The target was a bacterial core-binding (CB) domain-containing protein, possibly represented here by a single domain.

Target sequence: MKEQFRIFLINAGYKETTPSGNPSTVYDYLKRIDKVCEWEHTTWENLASRIGQIVTMYDVGGPKEDLGKKSHSAVINALRRYQEFVRSR

Starting minibinder sequence: SLTFKEKYLIIIELLEILLEMLKKFDDEQYKDIKKKIKKLRKLAGKDEKEAKKELLKVIDELHNFYQGIPKGKVNNKKIDKIFEKIVKIAKSM

Computed backbone of the complex, before any changes:
Amino acid sequence: MKEQFRIFLINAGYKETTPSGNPSTVYDYLKRIDKVCEWEHTTWENLASRIGQIVTMYDVGGPKEDLGKKSHSAVINALRRYQEFVRSR
Amino acid sequence: SLTFKEKYLIIIELLEILLEMLKKFDDEQYKDIKKKIKKLRKLAGKDEKEAKKELLKVIDELHNFYQGIPKGKVNNKKIDKIFEKIVKIAKSM
């Protein structure tokens, strides 16, 4: 699941490295999905099966909005991209 | 041929153009990067190694801001071309 999401992000035009060669958006989003799986005590596959509920939970107005907003909304942005990935399968 | 300082200032101008294109998407990130660009202008004509180091950090930060915006909400082709120009100039420094 994780490797397939990485390929999806690259094909969507997200970058693996910054202009200076540091890890960029692709790796940040993989890390954020790993972290959400840790917080929810779940797997990438189980998260995918209920991704709509998870996005709602972390979005504005949801019970985990504060976690979703971390690092300039990187967590909720990663979850939205994962939802897109799941829908694209 | 362009000097280090001329290349440095050209990149700063390109960063400002990009930042204004992204302004409406996150006011906190816009203000933070705008402040950092002001600091970059103060380094112009000083320690080239330090100036380039700080320039690359701001380039990366603006790139990260851009990458967080959903595809299709901005002119991605135009923005990508400007970043390509920035990278090309920075590599020549």
């Amino acid at each position: 699941m994780k490797e397939q999401f990485r390929i999806f992000l690259i094909n969507a035009g997200y970058k693996e490295t910054t202009p200076s060669g540091n890890p960029s958006t692709v790796y940040d989003y993989l890390k954020r999905i790993d972290k959400v799986c840790e917080w929810e005590h779940t797997t990438w596959e189980n998260l995918a099966s209920r991704i709509g509920q998870i996005v709602t939970m972390y979005d504005v107005g949801g019970p985990k909005e504060d976690l979703g907003k971390k690092s300039h909304s990187a967590v909720i942005n990663a979850l939205r991209r994962y939802q897109e990935f799941v829908r694209s399968r | 041929s362009l000097t280090f300082k001329e290349k440095y200032l050209i990149i700063i101008e390109l960063l400002e153009i990009l930042l204004e294109m992204l302004k409406k998407f996150d006011d906190e990130q816009y203000k933070d990067i705008k402040k950092k660009i002001k600091k970059l202008r103060k380094l112009a004509g000083k320690d080239e190694k330090e100036a380039k180091k700080e320039l690359l950090k701001v380039i990366d930060e603006l790139h990260n801001f851009y990458q967080g915006i959903p595809k299709g909400k901005v002119n991605n082709k135009k923005i990508d071309k400007i970043f390509e120009k920035i990278v090309k100039i920075a590599k020549s420094m």

All structures and outcomes below reflect a computational view of the interface, and none was measured in the laboratory.

## Variant 1: L56M+N64H

The affinity of L56M+N64H was estimated to be close to that of the parent sequence, meaning the best design so far, here the starting binder. Both positions lay in binder helix 3. Methionine packed against target S20 as leucine had, while histidine exchanged marginal contacts with target T18 and S24 for equally faint ones with D28 and S71. Neither replacement was kept.

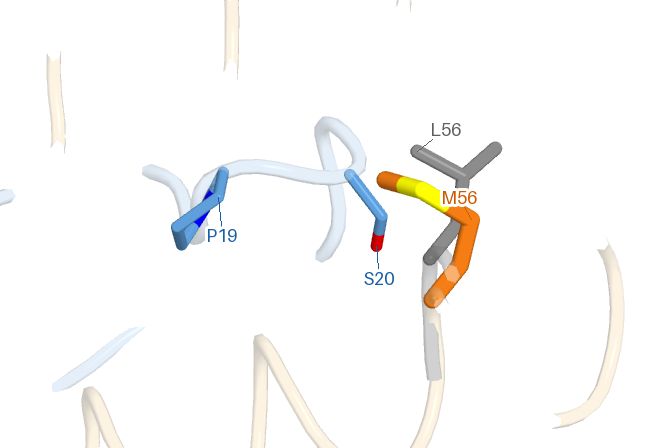
L56M beside target P19 and S20, with the old side chain in gray, the new one in orange and target residues in blue. Dashes in these pictures mark polar contacts in a single prediction; some don't hold up in repeat predictions, and the text doesn't count them.

## Variant 2: G68N+P70E

The modelled interaction of G68N+P70E gained greatly in strength over the parent sequence. In helix 3, G68 had offered only a backbone hydrogen bond to target N77. Asparagine preserved it and added side-chain bonds to target Y29, N77 and the H72 backbone, while binder H63 gained contacts with target T18 and S24. In the following loop, P70 had grazed target Y14 and R81, whereas E70 lay near the like-charged target E84. The amide, able both to donate and to accept hydrogen bonds, seemed the likelier source of the gain, although the replacements were not separated. This variant became the parent sequence.

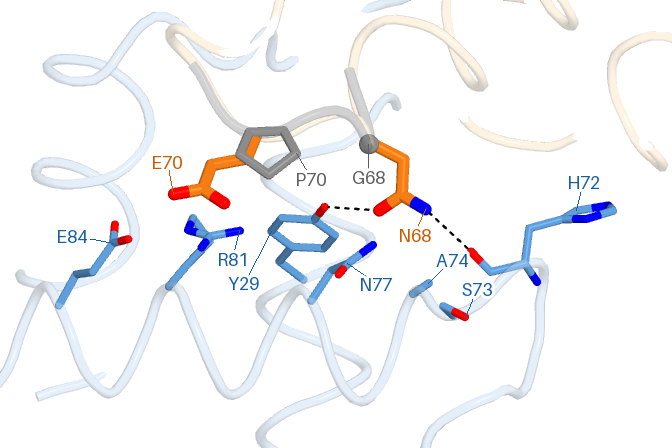
G68N+P70E with target Y29, H72, N77, R81 and E84.

## Variant 3: Q67E+V87M

The binder with Q67E+V87M was expected to bind less avidly than the parent sequence and was discarded. In helix 3, glutamate retained glutamine's contacts with target K15 and T25, adding packing against Y14 and a hydrogen bond to T25. In helix 4, methionine met target P19 as valine had. These contacts did not explain the decline, but binder H63 lost its hold on target T18 and S24, suggesting a disturbance nearby.

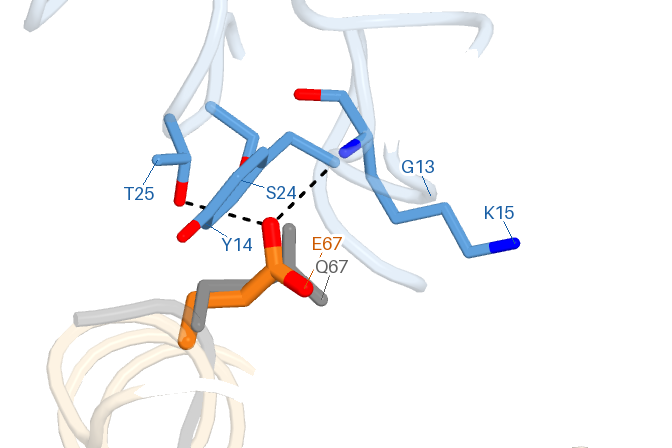
Q67E with target Y14, K15 and T25.

## Variant 4: D60S

The affinity of D60S was estimated to be far below that of the parent sequence. From helix 3, D60 had packed against a target loop and hydrogen-bonded to its T18, S20 and N22, including the S20 backbone. With serine, the binder could not be placed reliably. A short, neutral hydroxyl presumably could not replace a carboxylate that gathered the loop's donors together, and aspartate was retained.

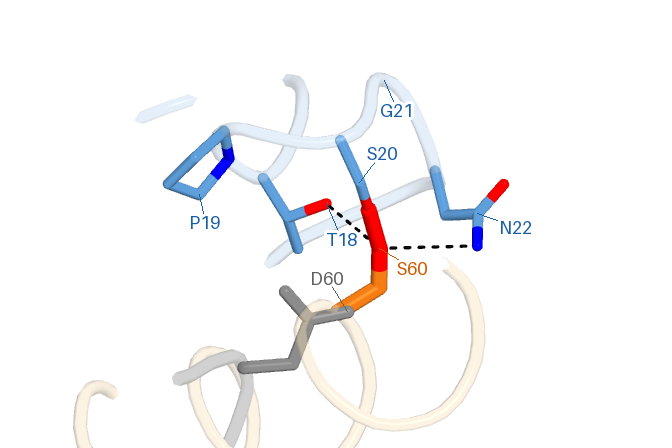
D60S at the target loop containing T18, S20 and N22.

## Variant 5: Q29W+N64D

The predicted interaction of Q29W+N64D lost strength against the parent sequence, which remained in place. Tryptophan in binder helix 2 packed against target H72, as glutamine had. D64 turned a faint contact with target S24 into a hydrogen bond, but binder H63 no longer packed against target T18. The new bond did not secure an improvement, and neither replacement could be blamed individually.

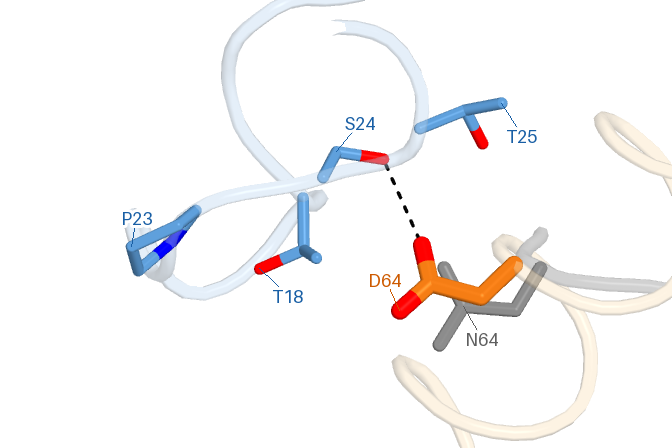
N64D near target T18 and S24.

## Variant 6: D60T+N68S

The binder with D60T+N68S was expected to bind far less avidly than the parent sequence and was set aside. No dependable model of the complex emerged. Small hydroxyl side chains had replaced both the aspartate holding target T18, S20 and N22 and the asparagine bridging target Y29, H72 and N77, so either polar network, or both, may have failed.

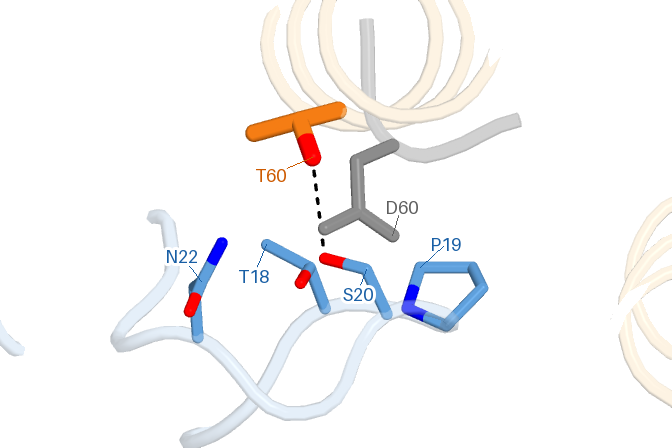
D60T with target T18, S20 and N22.

## Variant 7: N68H

The affinity of N68H was estimated to be lower than that of the parent sequence. Histidine kept the backbone bond to target N77 and packed against target Y29, but asparagine's side-chain bonds to Y29, N77 and the H72 backbone disappeared. Although polar, the ring apparently lacked the geometry to serve these partners. Asparagine was kept.

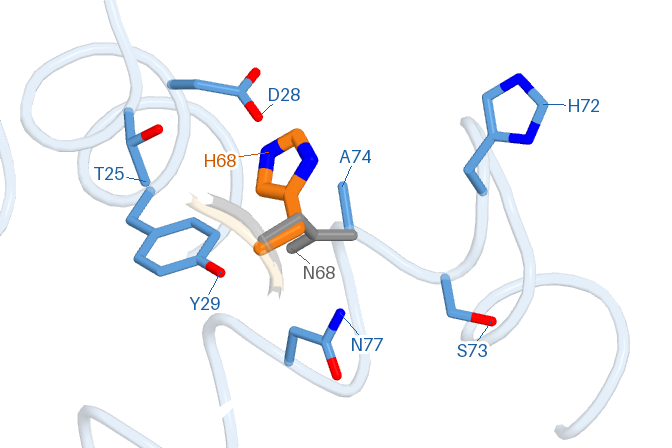
N68H among target Y29, H72 and N77.

## Variant 8: Q29H+V87W

The computed interaction of Q29H+V87W was much weaker than that of the parent sequence, and neither replacement was adopted. Binder Q29 had rested against target H72, and binder V87 against target P19, but the variant's position on the target was uncertain. Tryptophan may have been too bulky beside the proline, although a contribution from H29 could not be excluded.

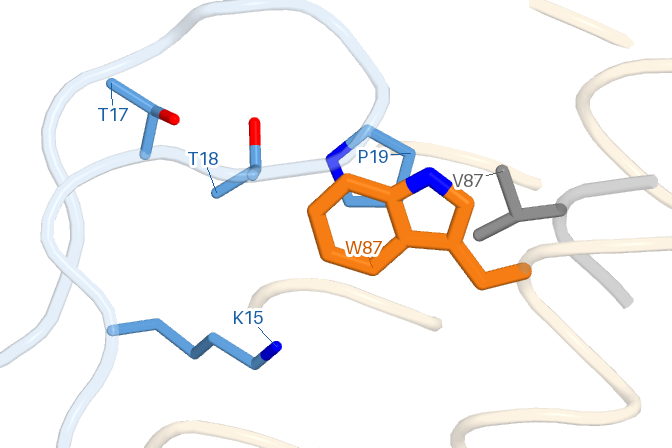
V87W near target T18 and P19.

## Variant 9: K71V+F83Y

The binder with K71V+F83Y was expected to bind about as avidly as the parent sequence, which was retained. In the binder loop, K71 had packed against target G13 and Y14 and hydrogen-bonded to the G13 backbone; valine kept only the Y14 packing. In helix 4, tyrosine reached target P19, where phenylalanine had made no stable contact. Either the lysine bond mattered little or the new packing offset its loss.

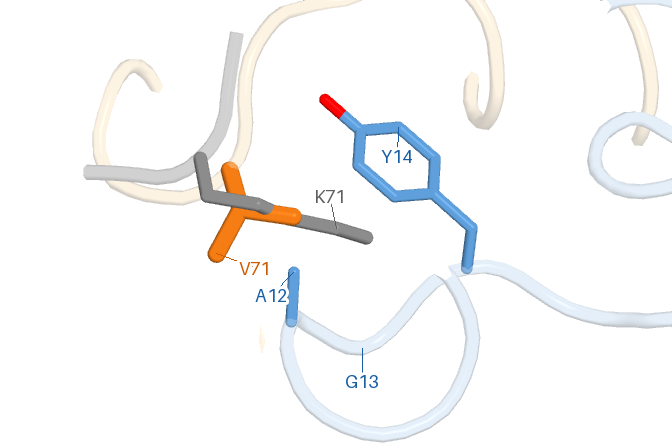
K71V beside target G13 and Y14.

## Variant 10: D60Q

The affinity of D60Q was estimated to be much lower than that of the parent sequence. Aspartate's network with target T18, S20 and N22 gave way to a complex that could not be modelled with confidence. Glutamine can form hydrogen bonds but is longer and uncharged. Together with D60S, this suggested a need for aspartate's particular reach, its charge or both, and D60 stayed.

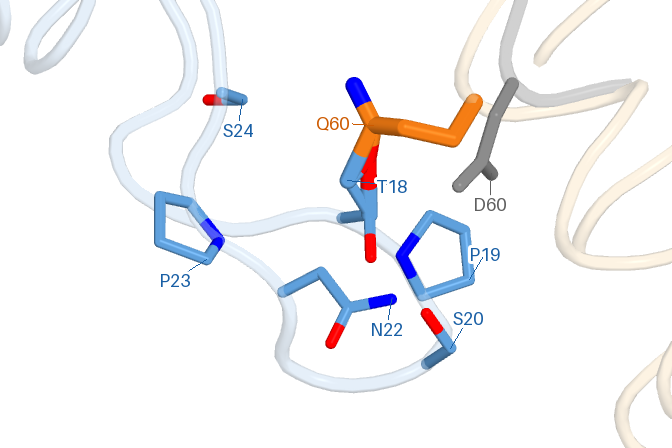
D60Q facing target T18, S20 and N22.

## Variant 11: Q29W+I59V

The modelled interaction of Q29W+I59V lost strength against the parent sequence and was not pursued. This time tryptophan made no lasting contact with target H72, while the smaller valine in helix 3 still packed against target P19. Binder N68 also lost a hydrogen bond to target N77, and binder E70 moved away from target E84. Both Q29W variants had declined, casting suspicion on tryptophan without isolating it.

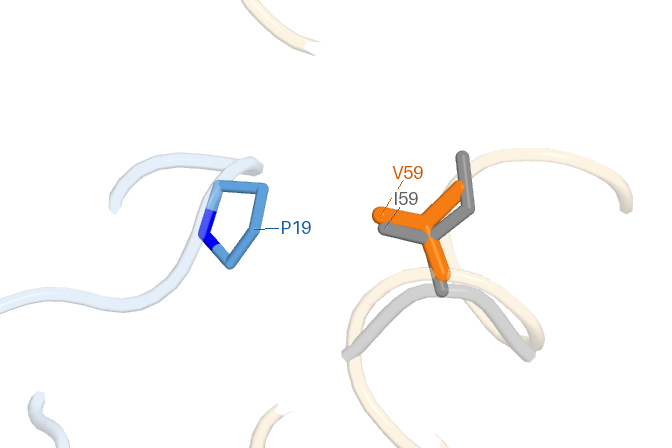
I59V beside target P19.

## Variant 12: D26L+Q67W

The binder with D26L+Q67W was expected to bind much less avidly than the parent sequence and was dropped. D26, in a binder loop, had brushed target H72; leucine made no stable contact, although binder Q29 gained a hydrogen bond to H72. W67 still packed against target K15 but lost glutamine's bond to its backbone and the packing against target T25. Binder K71 also stopped packing against target G13, so the large ring may have displaced neighbouring residues.

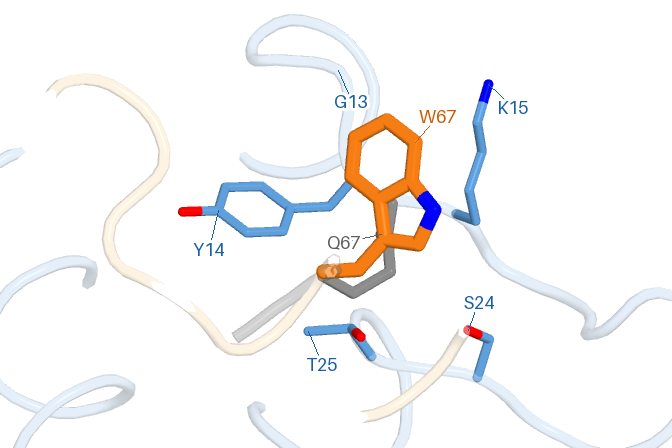
Q67W with target G13, K15 and T25.

## Variant 13: N68L

The affinity of N68L was estimated to be below that of the parent sequence, which again stood. Leucine resembles asparagine in size but has no polar side-chain atoms, and it held none of the contacts with target Y29, H72 and N77. A new bond from binder Q67 to target T25 and packing of binder F83 against target P19 did not compensate. The site appeared to reward hydrogen bonding more than bulk.

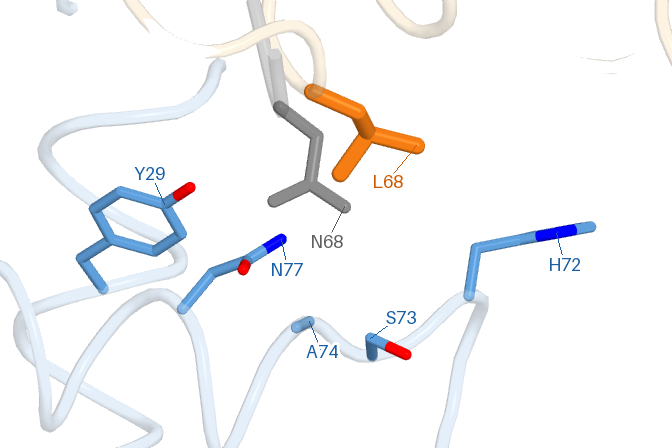
N68L facing target Y29, H72 and N77.

## Variant 14: N68I+K71A

The predicted interaction of N68I+K71A lost a great deal of strength against the parent sequence, and both replacements were discarded. Isoleucine gave up the network with target Y29, H72 and N77, and alanine gave up the contacts with target G13 and Y14. Binder H63 also lost target T18 and S24. The decline exceeded that of N68L, possibly because neighbouring attachment points were removed together.

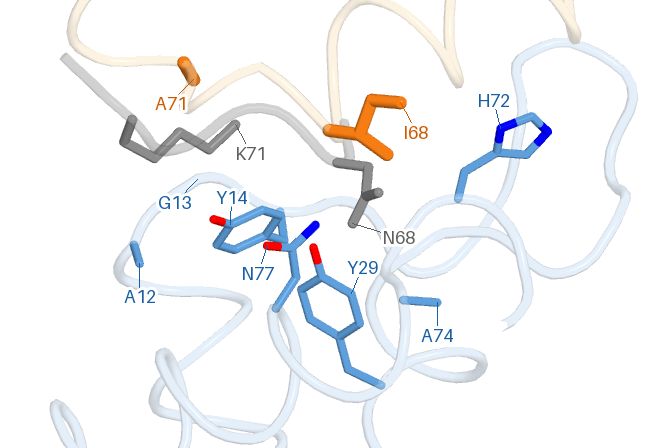
N68I+K71A with target G13, Y14, Y29, H72 and N77.

## Variant 15: Q67G

The binder with Q67G was expected to bind far more avidly than the parent sequence. Glycine surrendered glutamine's packing against target K15 and T25 and its bond to the K15 backbone, but formed a backbone hydrogen bond to T25. Elsewhere, binder N64 bonded to target S24, binder N68 packed against target A74, and D80 in binder helix 4 formed a salt bridge with target K15. Removing the side chain probably let the surfaces settle closer together, which neither glutamate nor tryptophan would have allowed. Q67G became the parent sequence.

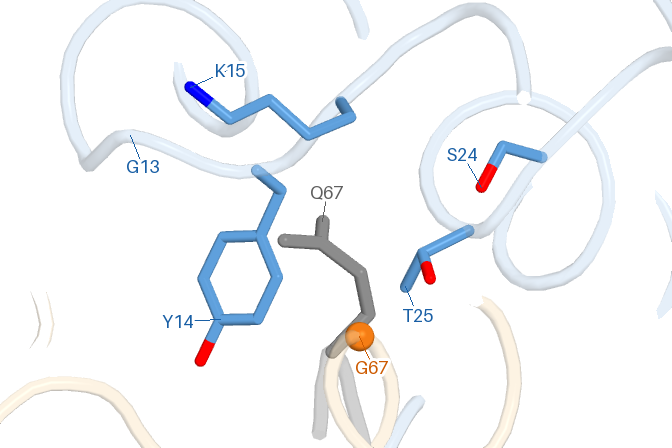
Q67G near target K15, S24 and T25.

## Variant 16: N64L+A90L

The affinity of N64L+A90L was estimated to be higher than that of the parent sequence. L64 packed against target S24 in place of asparagine's hydrogen bond, and L90 in helix 4 just reached target P19, where alanine had made no stable contact. Binder L56 and F83 gained packing against target S20 and P19, respectively, although binder D60 stopped packing against S20 and the bond from G67 to target T25 was lost. Broader nonpolar coverage of the target loop plausibly outweighed these losses. Both replacements were carried forward, their separate effects unknown.

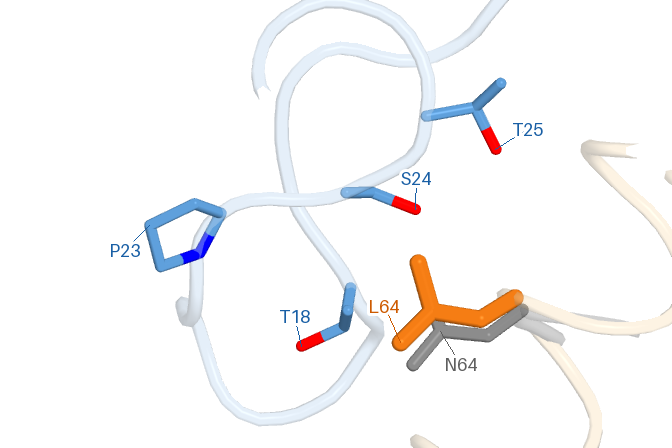
N64L near target T18, S24 and T25.

## Variant 17: E70F+K71A

The computed interaction of E70F+K71A was far weaker than that of the parent sequence, which was retained. Phenylalanine removed the like-charge pairing with target E84 but found no stable partner. Alanine lost lysine's contacts with target G13 and only grazed Y14, and binder D26 lost a hydrogen bond to target H72. Both K71A variants had fared very poorly, unlike the one carrying K71V, hinting that packing against Y14 mattered, though each included another replacement.

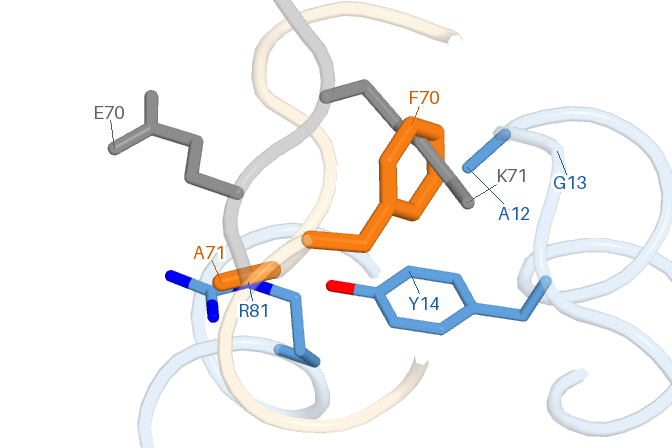
E70F+K71A with target G13, Y14 and R81, the old binder superimposed on the new pose.

## Variant 18: L64T+N68H

The binder with L64T+N68H was expected to bind far less avidly than the parent sequence and was not adopted. Threonine lost leucine's packing against target S24 and scarcely reached T18. Histidine abandoned target H72, A74 and N77 for T25, D28 and Y29. Binder E70 gained a salt bridge with target R81, and binder G67 regained its bond to T25, but these contacts apparently could not make up for the lost asparagine network and leucine packing.

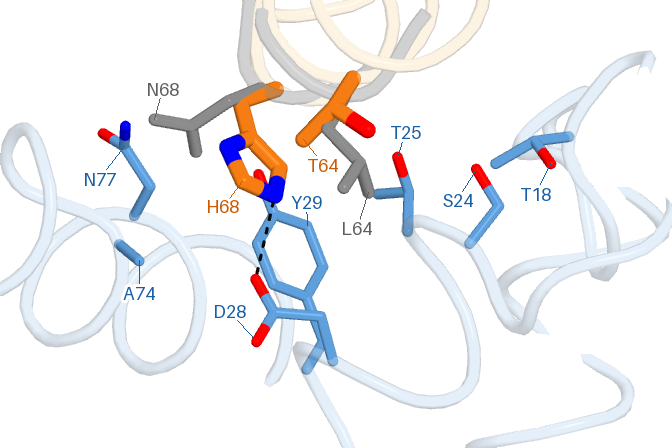
L64T+N68H with target S24, T25, D28, Y29 and N77.

## Variant 19: Q29N+L64I

The affinity of Q29N+L64I was estimated to be lower than that of the parent sequence, and neither replacement was kept. Binder N29 still packed against target H72, and binder I64 against target S24. The contacts therefore offered no explanation, although shorter reach at position 29 or altered branching at position 64 might have worsened the fit.

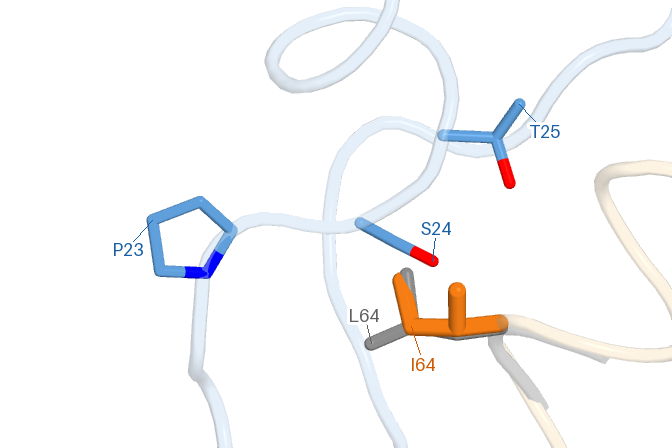
L64I beside target P23, S24 and T25.

## The resulting design and the target's preferences

The best design overall was variant 16, carrying N64L+Q67G+G68N+P70E+A90L. Its interface was modelled with confidence, and its predicted binding was far stronger than that of the starting binder.

Final sequence: SLTFKEKYLIIIELLEILLEMLKKFDDEQYKDIKKKIKKLRKLAGKDEKEAKKELLKVIDELHLFYGNIEKGKVNNKKIDKIFEKIVKILKSM

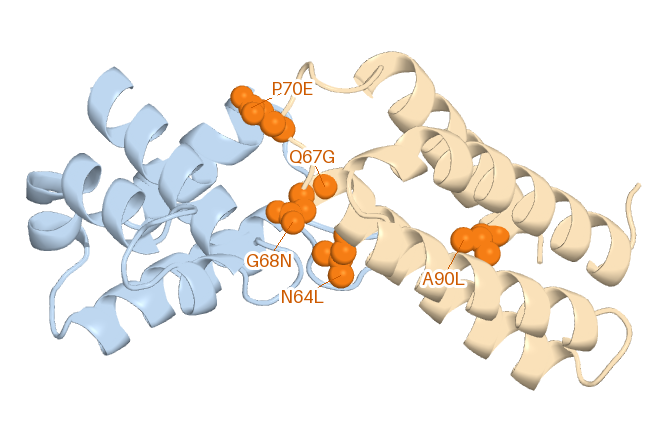
The whole final complex, with the target in pale blue, the binder in pale orange and side chains differing from the start as orange spheres.

The predictions favored two polar anchors on binder helix 3: aspartate at position 60 for target T18, S20 and N22, and asparagine at position 68 for target Y29, N77 and the H72 backbone. Every variant replacing either fared worse. Between them, glycine was preferred at position 67, apparently leaving room for a close approach and for the salt bridge from binder D80 to target K15.

Around these anchors, the favored design covered target P19, S20 and S24 with the nonpolar binder residues L56, I59, L64, F83 and V87, while binder H63 packed against target K15, T18 and P19 and bonded to S24. Less certain preferences were a side chain at binder position 71 large enough to reach target Y14, and the polar D26 and Q29 beside target H72. The individual value of binder E70 and L90 remained unresolved.

The predictions argued against exchanging either anchor, even for another polar residue. More tentatively, since these replacements came in pairs, they disfavored tryptophan at binder positions 29, 67 or 87 and alanine at position 71.